The target is a DUF2520 domain-containing protein: MTGSGLKIGIIGAGKAGTALAMGLSRAGYTVAAVASRSPASAYKLADRLPSAIAFDKPQGICEAADVVFIAVPDAAIAGTAAALTARPGMMACHVSAATPLDALEPLRVQGAITGVFHPLQAIGSRAEAEILPGITFAIEAEEPLKALLRQMASRLGGRSVELSGADRVLYHASAVMASNYLVTLVALASGLWLGFANREQAARALVPLIRGTLDNIENIGIPECLTGPIARGDTATIKLHLEALVENAPQTLDIYRELGLETIPIAAAKGGIDEGQATELRALLEKRL

The starting design is a minibinder of 89 residues: MSEAQKLYAELKKLVAEARANNLASDPKVQQQVIDILKKMEEHPEQFPDLNADEVAEVLFSFQDAAKNISQKALKQQHKVIALMPDDDD

Folding the sequences together gives this model.
């Protein structure tokens, strides 16, 4: 399957649908049809694409496209799929991290080839195709759709990983930890500034530090990129932090301790601490003050 | 009423008449829709007086009724809606 003659349809003109439509078009695919719950959004997306026609109902996409991407909010995926009449041999994907492939079962029983094509990326602003190069796409599909999706991921400048349905829960949990809980961590760290700043000032100050840390993870790698007191066995500094948190931010204390405990094996793998230091740090972080 | 609002009212009336009389496929009617949309384009400062989703719904109803809608008409529809401000949706 070459992909060069295929017509692509996009159901959903939100951030994910727009990024995918624009990215596939720039990669040389024909995005021929778009639809959205918001009629104006469908027209606005179609205007940005060389050959796309806007439809008010998703069913029009199924008549106009060979490969359909269902890029609606997660709660609407199953309902959208159930309302469609598929042509035999039509290919259909959703783009959700969390939603099982079997949400598309109504299409599969009609003879569609179904799959999942999830861009692993934080799409939280007016993100466009520029966020797709370099990312990983998670793929769950049978052939020939799987091969097509791998080709699309490559042409979008990304990499792919293949998942089974059993993998999806942990895959989504991983993304939640790396993205959503990063926001939580920054919020908690920012709260420690309230004696001398406000939360907005703290977050703005911490973002460059976070970017530098991400650069080190990418360019140096874990465990080697780890710095700070645990990496060098500095139990005195950890004790001072724990005492200050008990006094000033007790609700942050438990998170600090648990992250510290999980940091110890990273520090050990780096070779920065020996087993005695690791035991001392563990005892300190497990101990209530 | 703003000029954009008057043109939109004219558009709604034309689309309703075209649907009621099965004339949406008529090239002359499609050209009339194009002409109204081009006139609306001349008043972009008045587009906040219109609701983009309401205008889009009228245009979809015309598109659905026109089994042979021209590419010229489709492109004009896309263009006019694309010029309207978002509703912060």
């Amino acid at each position: 399957m070459t992909g060069s003659g295929l017509k692509i349809g996009i159901i959903g003109a939100g951030k994910a649908g727009t990024a995918l439509a624009m990215g596939l078009s720039r990669a040389g695919y024909t995005v021929a049809a778009v639809a959205s719950r918001s009629p104006a959004s469908a027209y606005k997306l179609a205007d940005r694409l060389p050959s796309a026609i806007a439809f008010d109902k998703p069913q029009g996409i199924c008549e106009a496209a060979d490969v359909v991407f269902i890029a609606v909010p997660d709660a609407a995926i199953a309902g959208t799929a159930a309302a469609l009449t598929a042509r035999p041999g039509m290919m259909a994907c959703h783009v959700s991290a969390a939603t099982p492939l079997d949400a598309l079962e109504p299409l599969r029983v009609q003879g569609a080839i179904t799959g999942v094509f999830h861009p692993l990326q934080a799409i939280g602003s007016r993100a466009e195709a520029e966020i797709l190069p370099g990312i990983t796409f998670a793929i769950e599909a049978e052939e020939p759709l799987k091969a097509l999706l791998r080709q699309m991921a490559s042409r979008l400048g990304g990499r792919s990983v293949e998942l089974s349905g059993a993998d999806r829960v942990l895959y989504h949990a991983s993304a939640v930890m790396a993205s959503n809980y990063l926001v939580t961590l920054v919020a908690l760290a920012s709260g420690l500034w309230l004696g001398f700043a406000n939360r907005e000032q703290a977050a703005r100050a911490l973002v460059p530090l976070i970017r530098g840390t991400l650069d080190n993870i990418e360019n140096i790698g874990i465990p080697e990129c780890l710095t700070g007191p645990i990496a060098r066995g500095d139990t005195a500094t950890i004790k001072l932090h724990l005492e200050a948190l008990v006094e000033n931010a007790p609700q942050t204390l438990d998170i600090y301790r648990e992250l510290g405990l999980e940091t110890i094996p990273i520090a050990a793998a780096k070779g920065g601490i020996d087993e005695g230091q690791a035991t001392e740090l563990r005892a300190l972080l497990e101990k209530r003050l | 009423m703003s000029e954009a609002q008057k043109l939109y009212a004219e558009l709604k009336k034309l689309v309703a008449e075209a649907r009621a009389n099965n004339l949406a496929s008529d090239p002359k009617v499609q050209q009339q829709v194009i002409d109204i949309l081009k006139k609306m384009e001349e008043h972009p400062e008045q587009f906040p007086d219109l609701n983009a989703d309401e205008v889009a719904e009228v245009l979809f109803s015309f598109q659905d009724a026109a089994k042979n809608i021209s590419q010229k008409a489709l492109k004009q529809q896309h263009k006019v809606i694309a010029l309207m401000p978002d509703d912060d949706d």

The site is a stretch of the target from S38 to D56. P39, A40, A42, Y43, K44, A46 and D47 are helical, while S38, P50 and A52 through D56 lie in loops. All structures and outcomes here are computed and may not reflect real binding.

Each variant is built on the current lead and compared with it. The first lead is the starting design, which has no reliable predicted placement on the target.

Q: What is the expected effect of I to E at position 81?

A: It is expected to diminish binding. This change in the binder's fifth helix trades a hydrophobic side chain for an acidic one. Neither design settles into a clear position, so no contact explains the decline. The starting design stays.

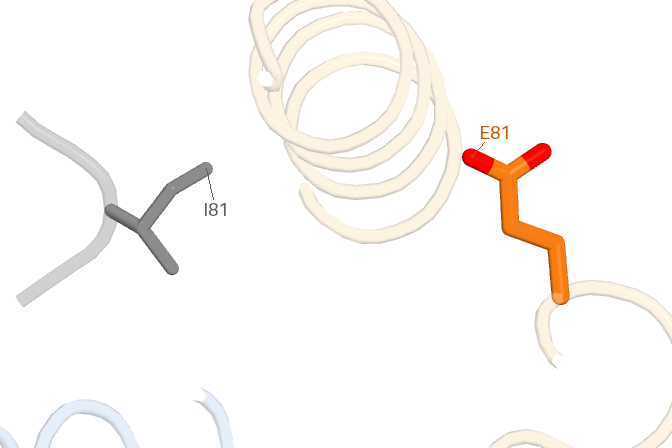
I to E at position 81, with the old binder overlaid on the new pose, the old side chain gray, the new one orange and no target residue (blue in other close-ups) near enough to draw. In every panel, a dashed line is a polar contact in that particular model; the text goes by what most predictions agree on, which may be fewer bonds.

Q: What's the verdict on A to R at position 56?

A: Unfavourable, with weaker predicted binding. A small side chain in the binder's fourth helix becomes long and positively charged. The placement remains uncertain, leaving the cause open, and the binder keeps A56.

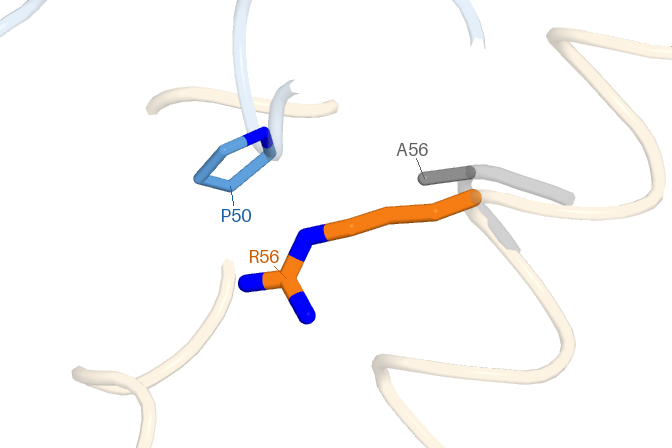
A to R at position 56 near target P50, with the old binder overlaid on the new pose.

Q: Is predicted binding stronger or weaker with E to K at position 57?

A: Stronger. The binder now takes a definite position, with K57 in its fourth helix resting against target P39. Lysine's hydrocarbon stem can suit a proline ring, and the charge reversal may also help, although K57 shows no salt bridge to the target. This variant becomes the current lead.

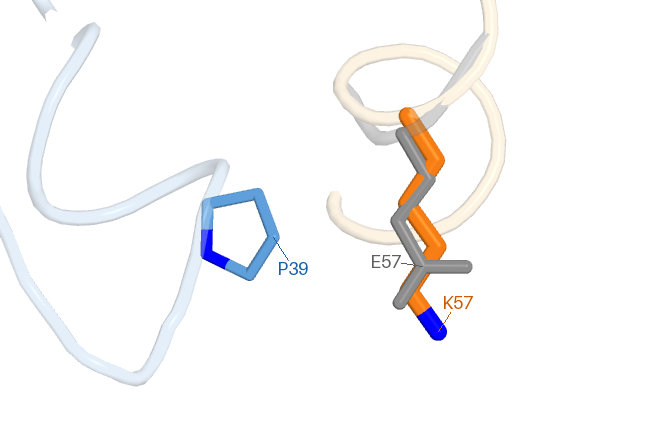
E to K at position 57, beside target P39.

Q: How is D to N at position 64 expected to affect binding?

A: It is expected to enhance binding greatly. D64, in the binder's fourth helix, has no lasting contact with the target, whereas N64 forms a hydrogen bond to target D56. The likely explanation is that a similarly sized amide offers a hydrogen bond donor where two negative charges would repel. N64 is carried forward.

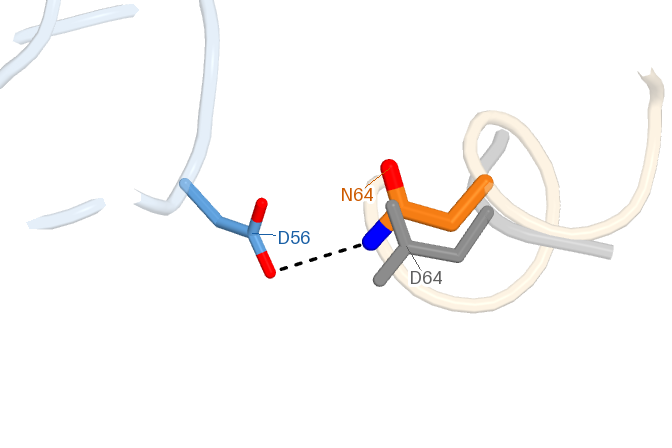
D to N at position 64, beside target D56.

Q: What's the verdict on F to R at position 60?

A: Very unfavourable: predicted binding is much weaker. From the binder's fourth helix, F60 packs against target P39, Y43, A54, F55 and D56, and also makes a hydrogen bond to Y43 that involves the backbone. With arginine, the binder has no dependable placement. A flexible, charged side chain probably cannot replace a ring in this largely nonpolar patch, and F60 stays.

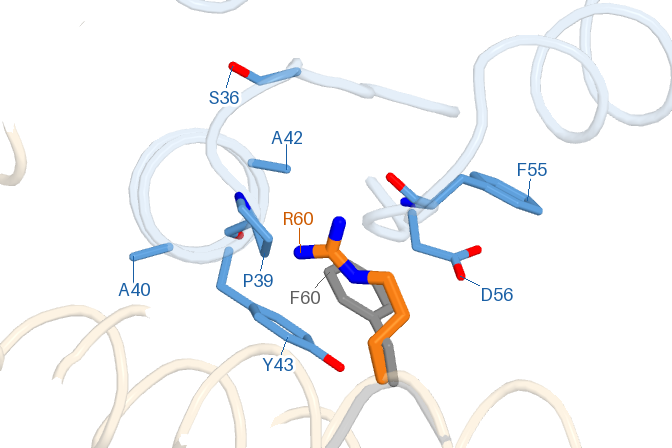
F to R at position 60, overlaid on the earlier pose among target residues including P39, Y43, F55 and D56.

Q: Stronger or weaker for L to V at position 74?

A: Weaker, by prediction. L74 in the binder's fifth helix lies against target I53, but the shorter valine makes no consistent contact. Binder Q63 and Q77 also lose their hydrogen bonds to target Y43. Reach seems to matter as well as hydrophobicity, so the lead keeps leucine.

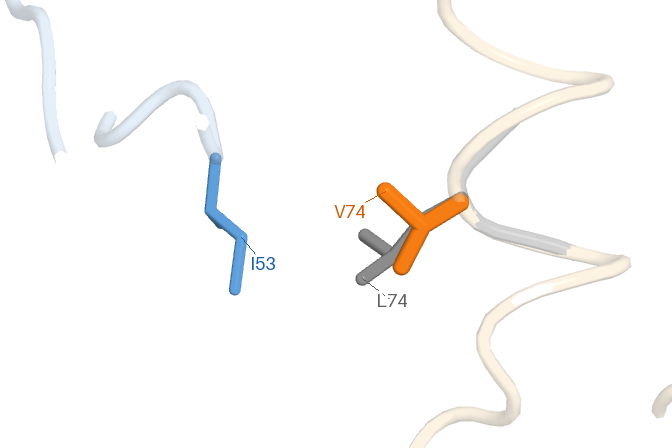
L to V at position 74, near target I53.

Q: What is expected from H to K at position 78 together with I to F at position 81?

A: Binding is expected to fall sharply. In the lead's fifth helix, H78 touches target Y43, A46 and D47, while I81 touches A40, Y43 and K44. The variant can no longer be placed with confidence. Lysine's charge and length or phenylalanine's bulk could be responsible, but the pair cannot tell us which. Neither is kept.

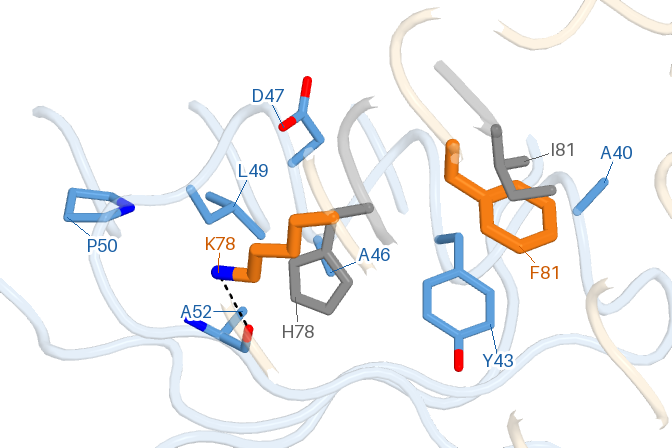
H to K at position 78 and I to F at position 81, with target residues including A40, Y43, A46 and D47.

Q: What's the verdict on D to W at position 53?

A: Unfavourable, with a large predicted loss. D53, in the binder's fourth helix, hydrogen bonds to target S38 and the backbone of A40 while touching P39. Tryptophan retains only the P39 contact, and binder K57 loses its own contact with that proline. A small hydrogen bond acceptor apparently suits the start of this target helix better than a large ring. D53 stays.

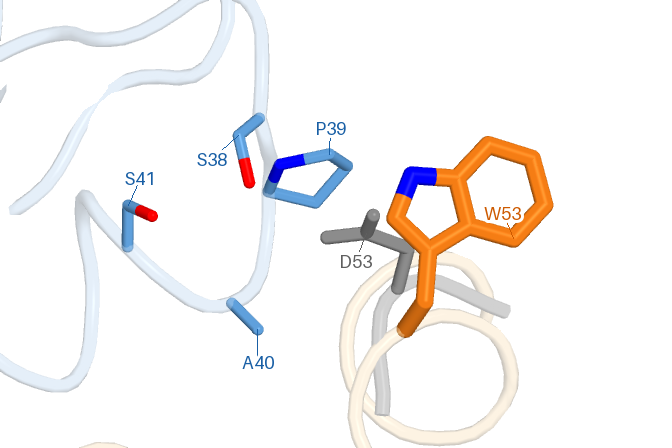
D to W at position 53, beside target S38, P39, A40 and S41.

Q: Does H to G at position 78 give stronger or weaker predicted binding?

A: Much weaker. Glycine removes the side chain that meets target Y43, A46 and D47, and the binder's placement becomes uncertain. Lost packing may be the cause, along with glycine's tendency to loosen helices. The lead is unchanged.

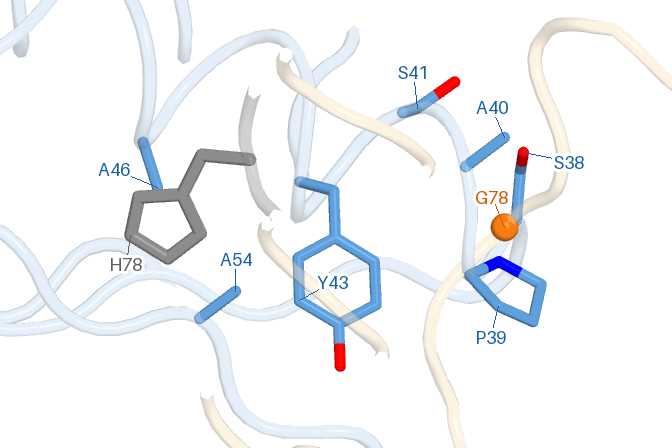
H to G at position 78, overlaid on the earlier pose with target residues including Y43, A46 and A54.

Q: What is the expected effect of L to N at position 59?

A: It is expected to diminish binding substantially. L59, in the binder's fourth helix, leans on target Y43, and with asparagine no clear pose emerges. A shorter, polar side chain is probably a poor cover for the tyrosine ring. L59 is retained.

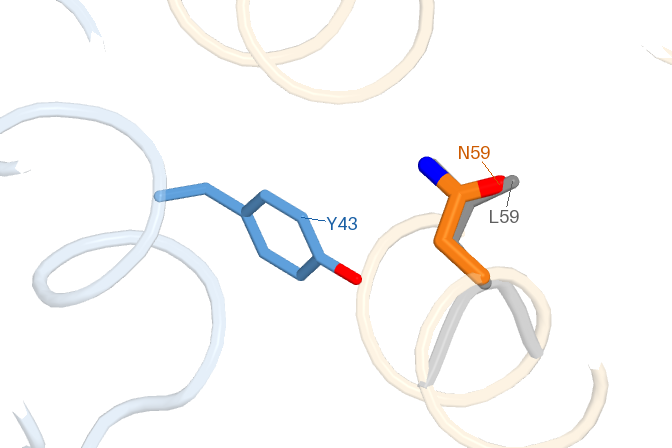
L to N at position 59, near target Y43.

Q: What's the verdict on D to S at position 88?

A: Neutral, with predicted binding about the same. Neither residue holds a contact with the target from this spot in the binder's tail, which may be why losing the charge matters little. The lead keeps D88.

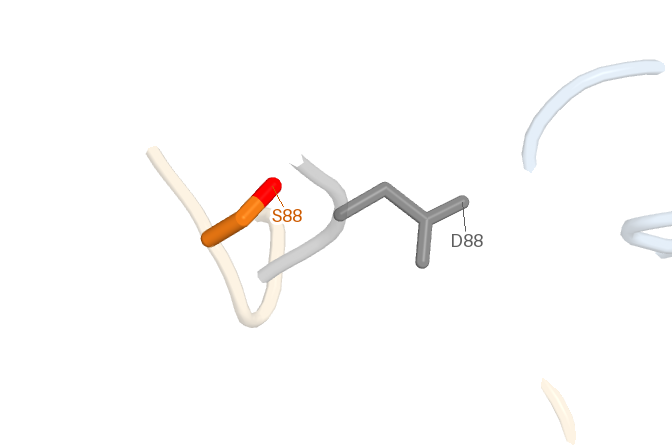
D to S at position 88, with the old binder overlaid on the new pose and no target residue near enough to draw.

Q: Stronger or weaker for Q to M at position 71 plus Q to F at position 77?

A: Stronger, in the model. Both sit in the binder's fifth helix. Q71 has no persistent target contact, whereas M71 reaches target I53. At position 77, a hydrogen bond to target Y43 gives way to packing against it. Added nonpolar contact plausibly explains the gain, though neither change can take the credit alone. Both enter the current lead.

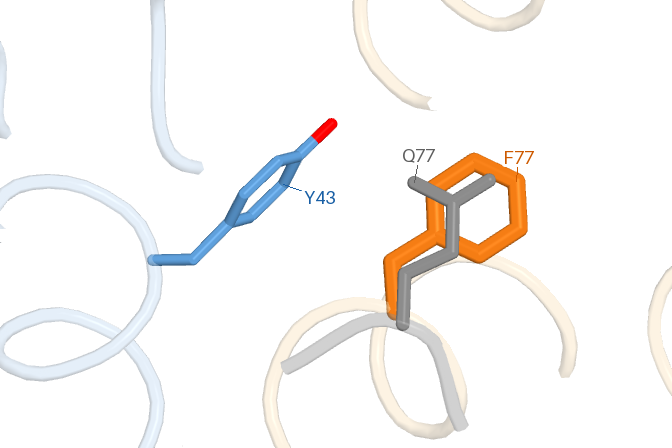
Q to F at position 77, beside target Y43.

Q: What should we expect from F to M at position 77?

A: Essentially no effect on binding is expected. Methionine packs against target Y43 as phenylalanine does, suggesting that a sizeable hydrophobic side chain is enough and a ring is optional. F77 stays.

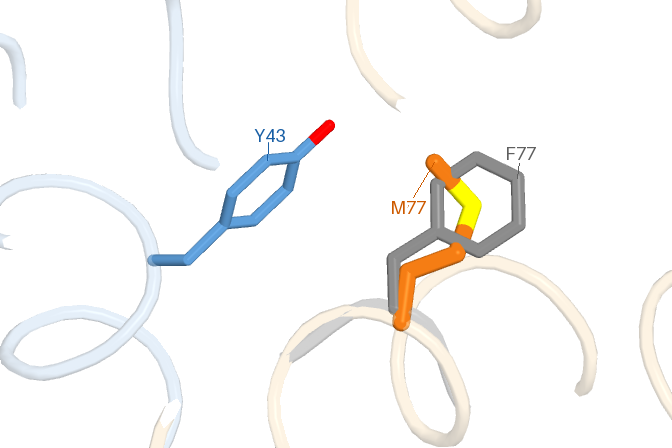
F to M at position 77, beside target Y43.

Q: What's the verdict on H to N at position 78?

A: Neutral: predicted binding is roughly unchanged. Asparagine still touches target A46 and D47, although it misses Y43 and binder M71 loses contact with target I53. Given the earlier glycine result, this position seems to need a side chain, but not necessarily histidine. The lead retains H78.

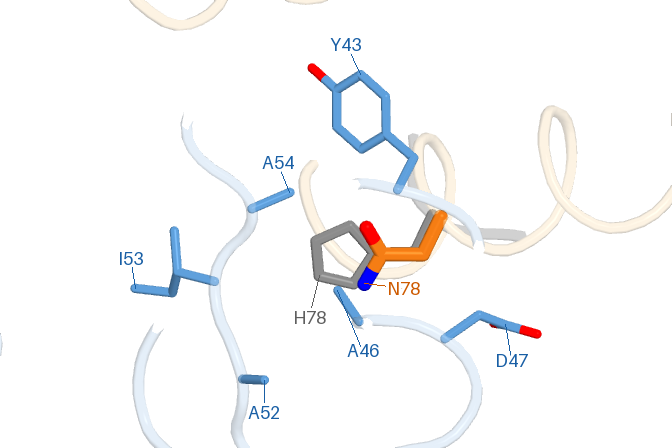
H to N at position 78, with target residues including Y43, A46 and D47.

Q: Is predicted binding stronger or weaker with P to L at position 85 and D to K at position 86?

A: Neither; about equal. In the lead's tail, P85 makes a backbone hydrogen bond with target K44, and D86 forms a salt bridge to it. In the variant, L85 packs against target A40 and K44, while K86 has no stable partner. Binder I81 and M84 also lose their K44 contacts. The new packing may offset these losses, or the tail may contribute little. Neither change is kept.

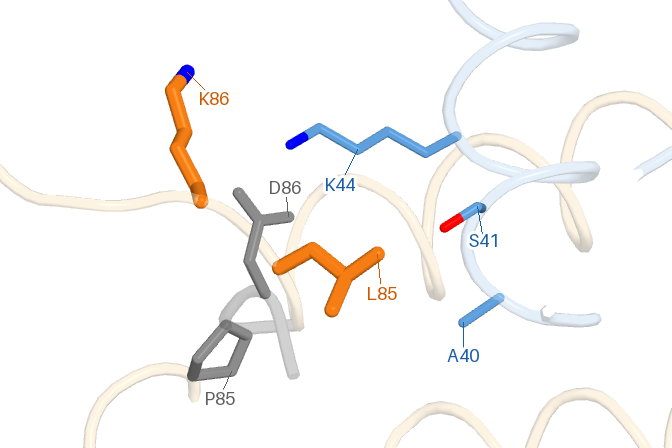
P to L at position 85 and D to K at position 86, near target A40, S41 and K44.

The best design overall carries K57, N64, M71 and F77. It has a confidently modelled interface and far better predicted binding than the start.

Final sequence: MSEAQKLYAELKKLVAEARANNLASDPKVQQQVIDILKKMEEHPEQFPDLNADEVAKVLFSFQNAAKNISMKALKQFHKVIALMPDDDD

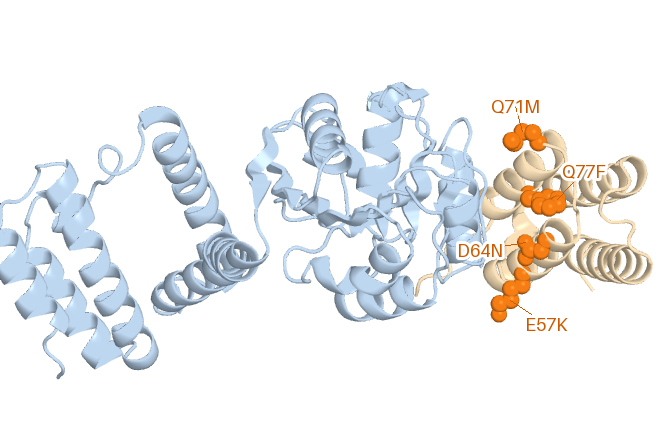
The final complex, with the target pale blue, the binder pale orange and the side chains that differ from the start shown as orange spheres.

The predictions favor a binder whose fourth and fifth helices surround target Y43 with mostly nonpolar side chains. Binder F60 spans the patch from target P39 to D56, while A56, L59, I81 and phenylalanine or methionine at 77 also pack against the tyrosine. Target I53 is met by binder L74 and M71, and target A46 and D47 by histidine or asparagine at 78.

Around this core, the predictions favor a small acceptor, binder D53, for target S38 and the A40 backbone, lysine at 57 against target P39, and a neutral amide at 64 for target D56. Binder Q63 adds hydrogen bonds to target Y43 and the A54 backbone. The tail's contacts with target K44 appear more negotiable.

The modelled results argue against acidic residues at binder positions 57 and 64, tryptophan at 53, asparagine at 59, arginine at 60, valine at 74, glycine at 78, and K78 paired with F81. Arginine at 56 and glutamate at 81 are also disfavored, though only in a design with no clear pose.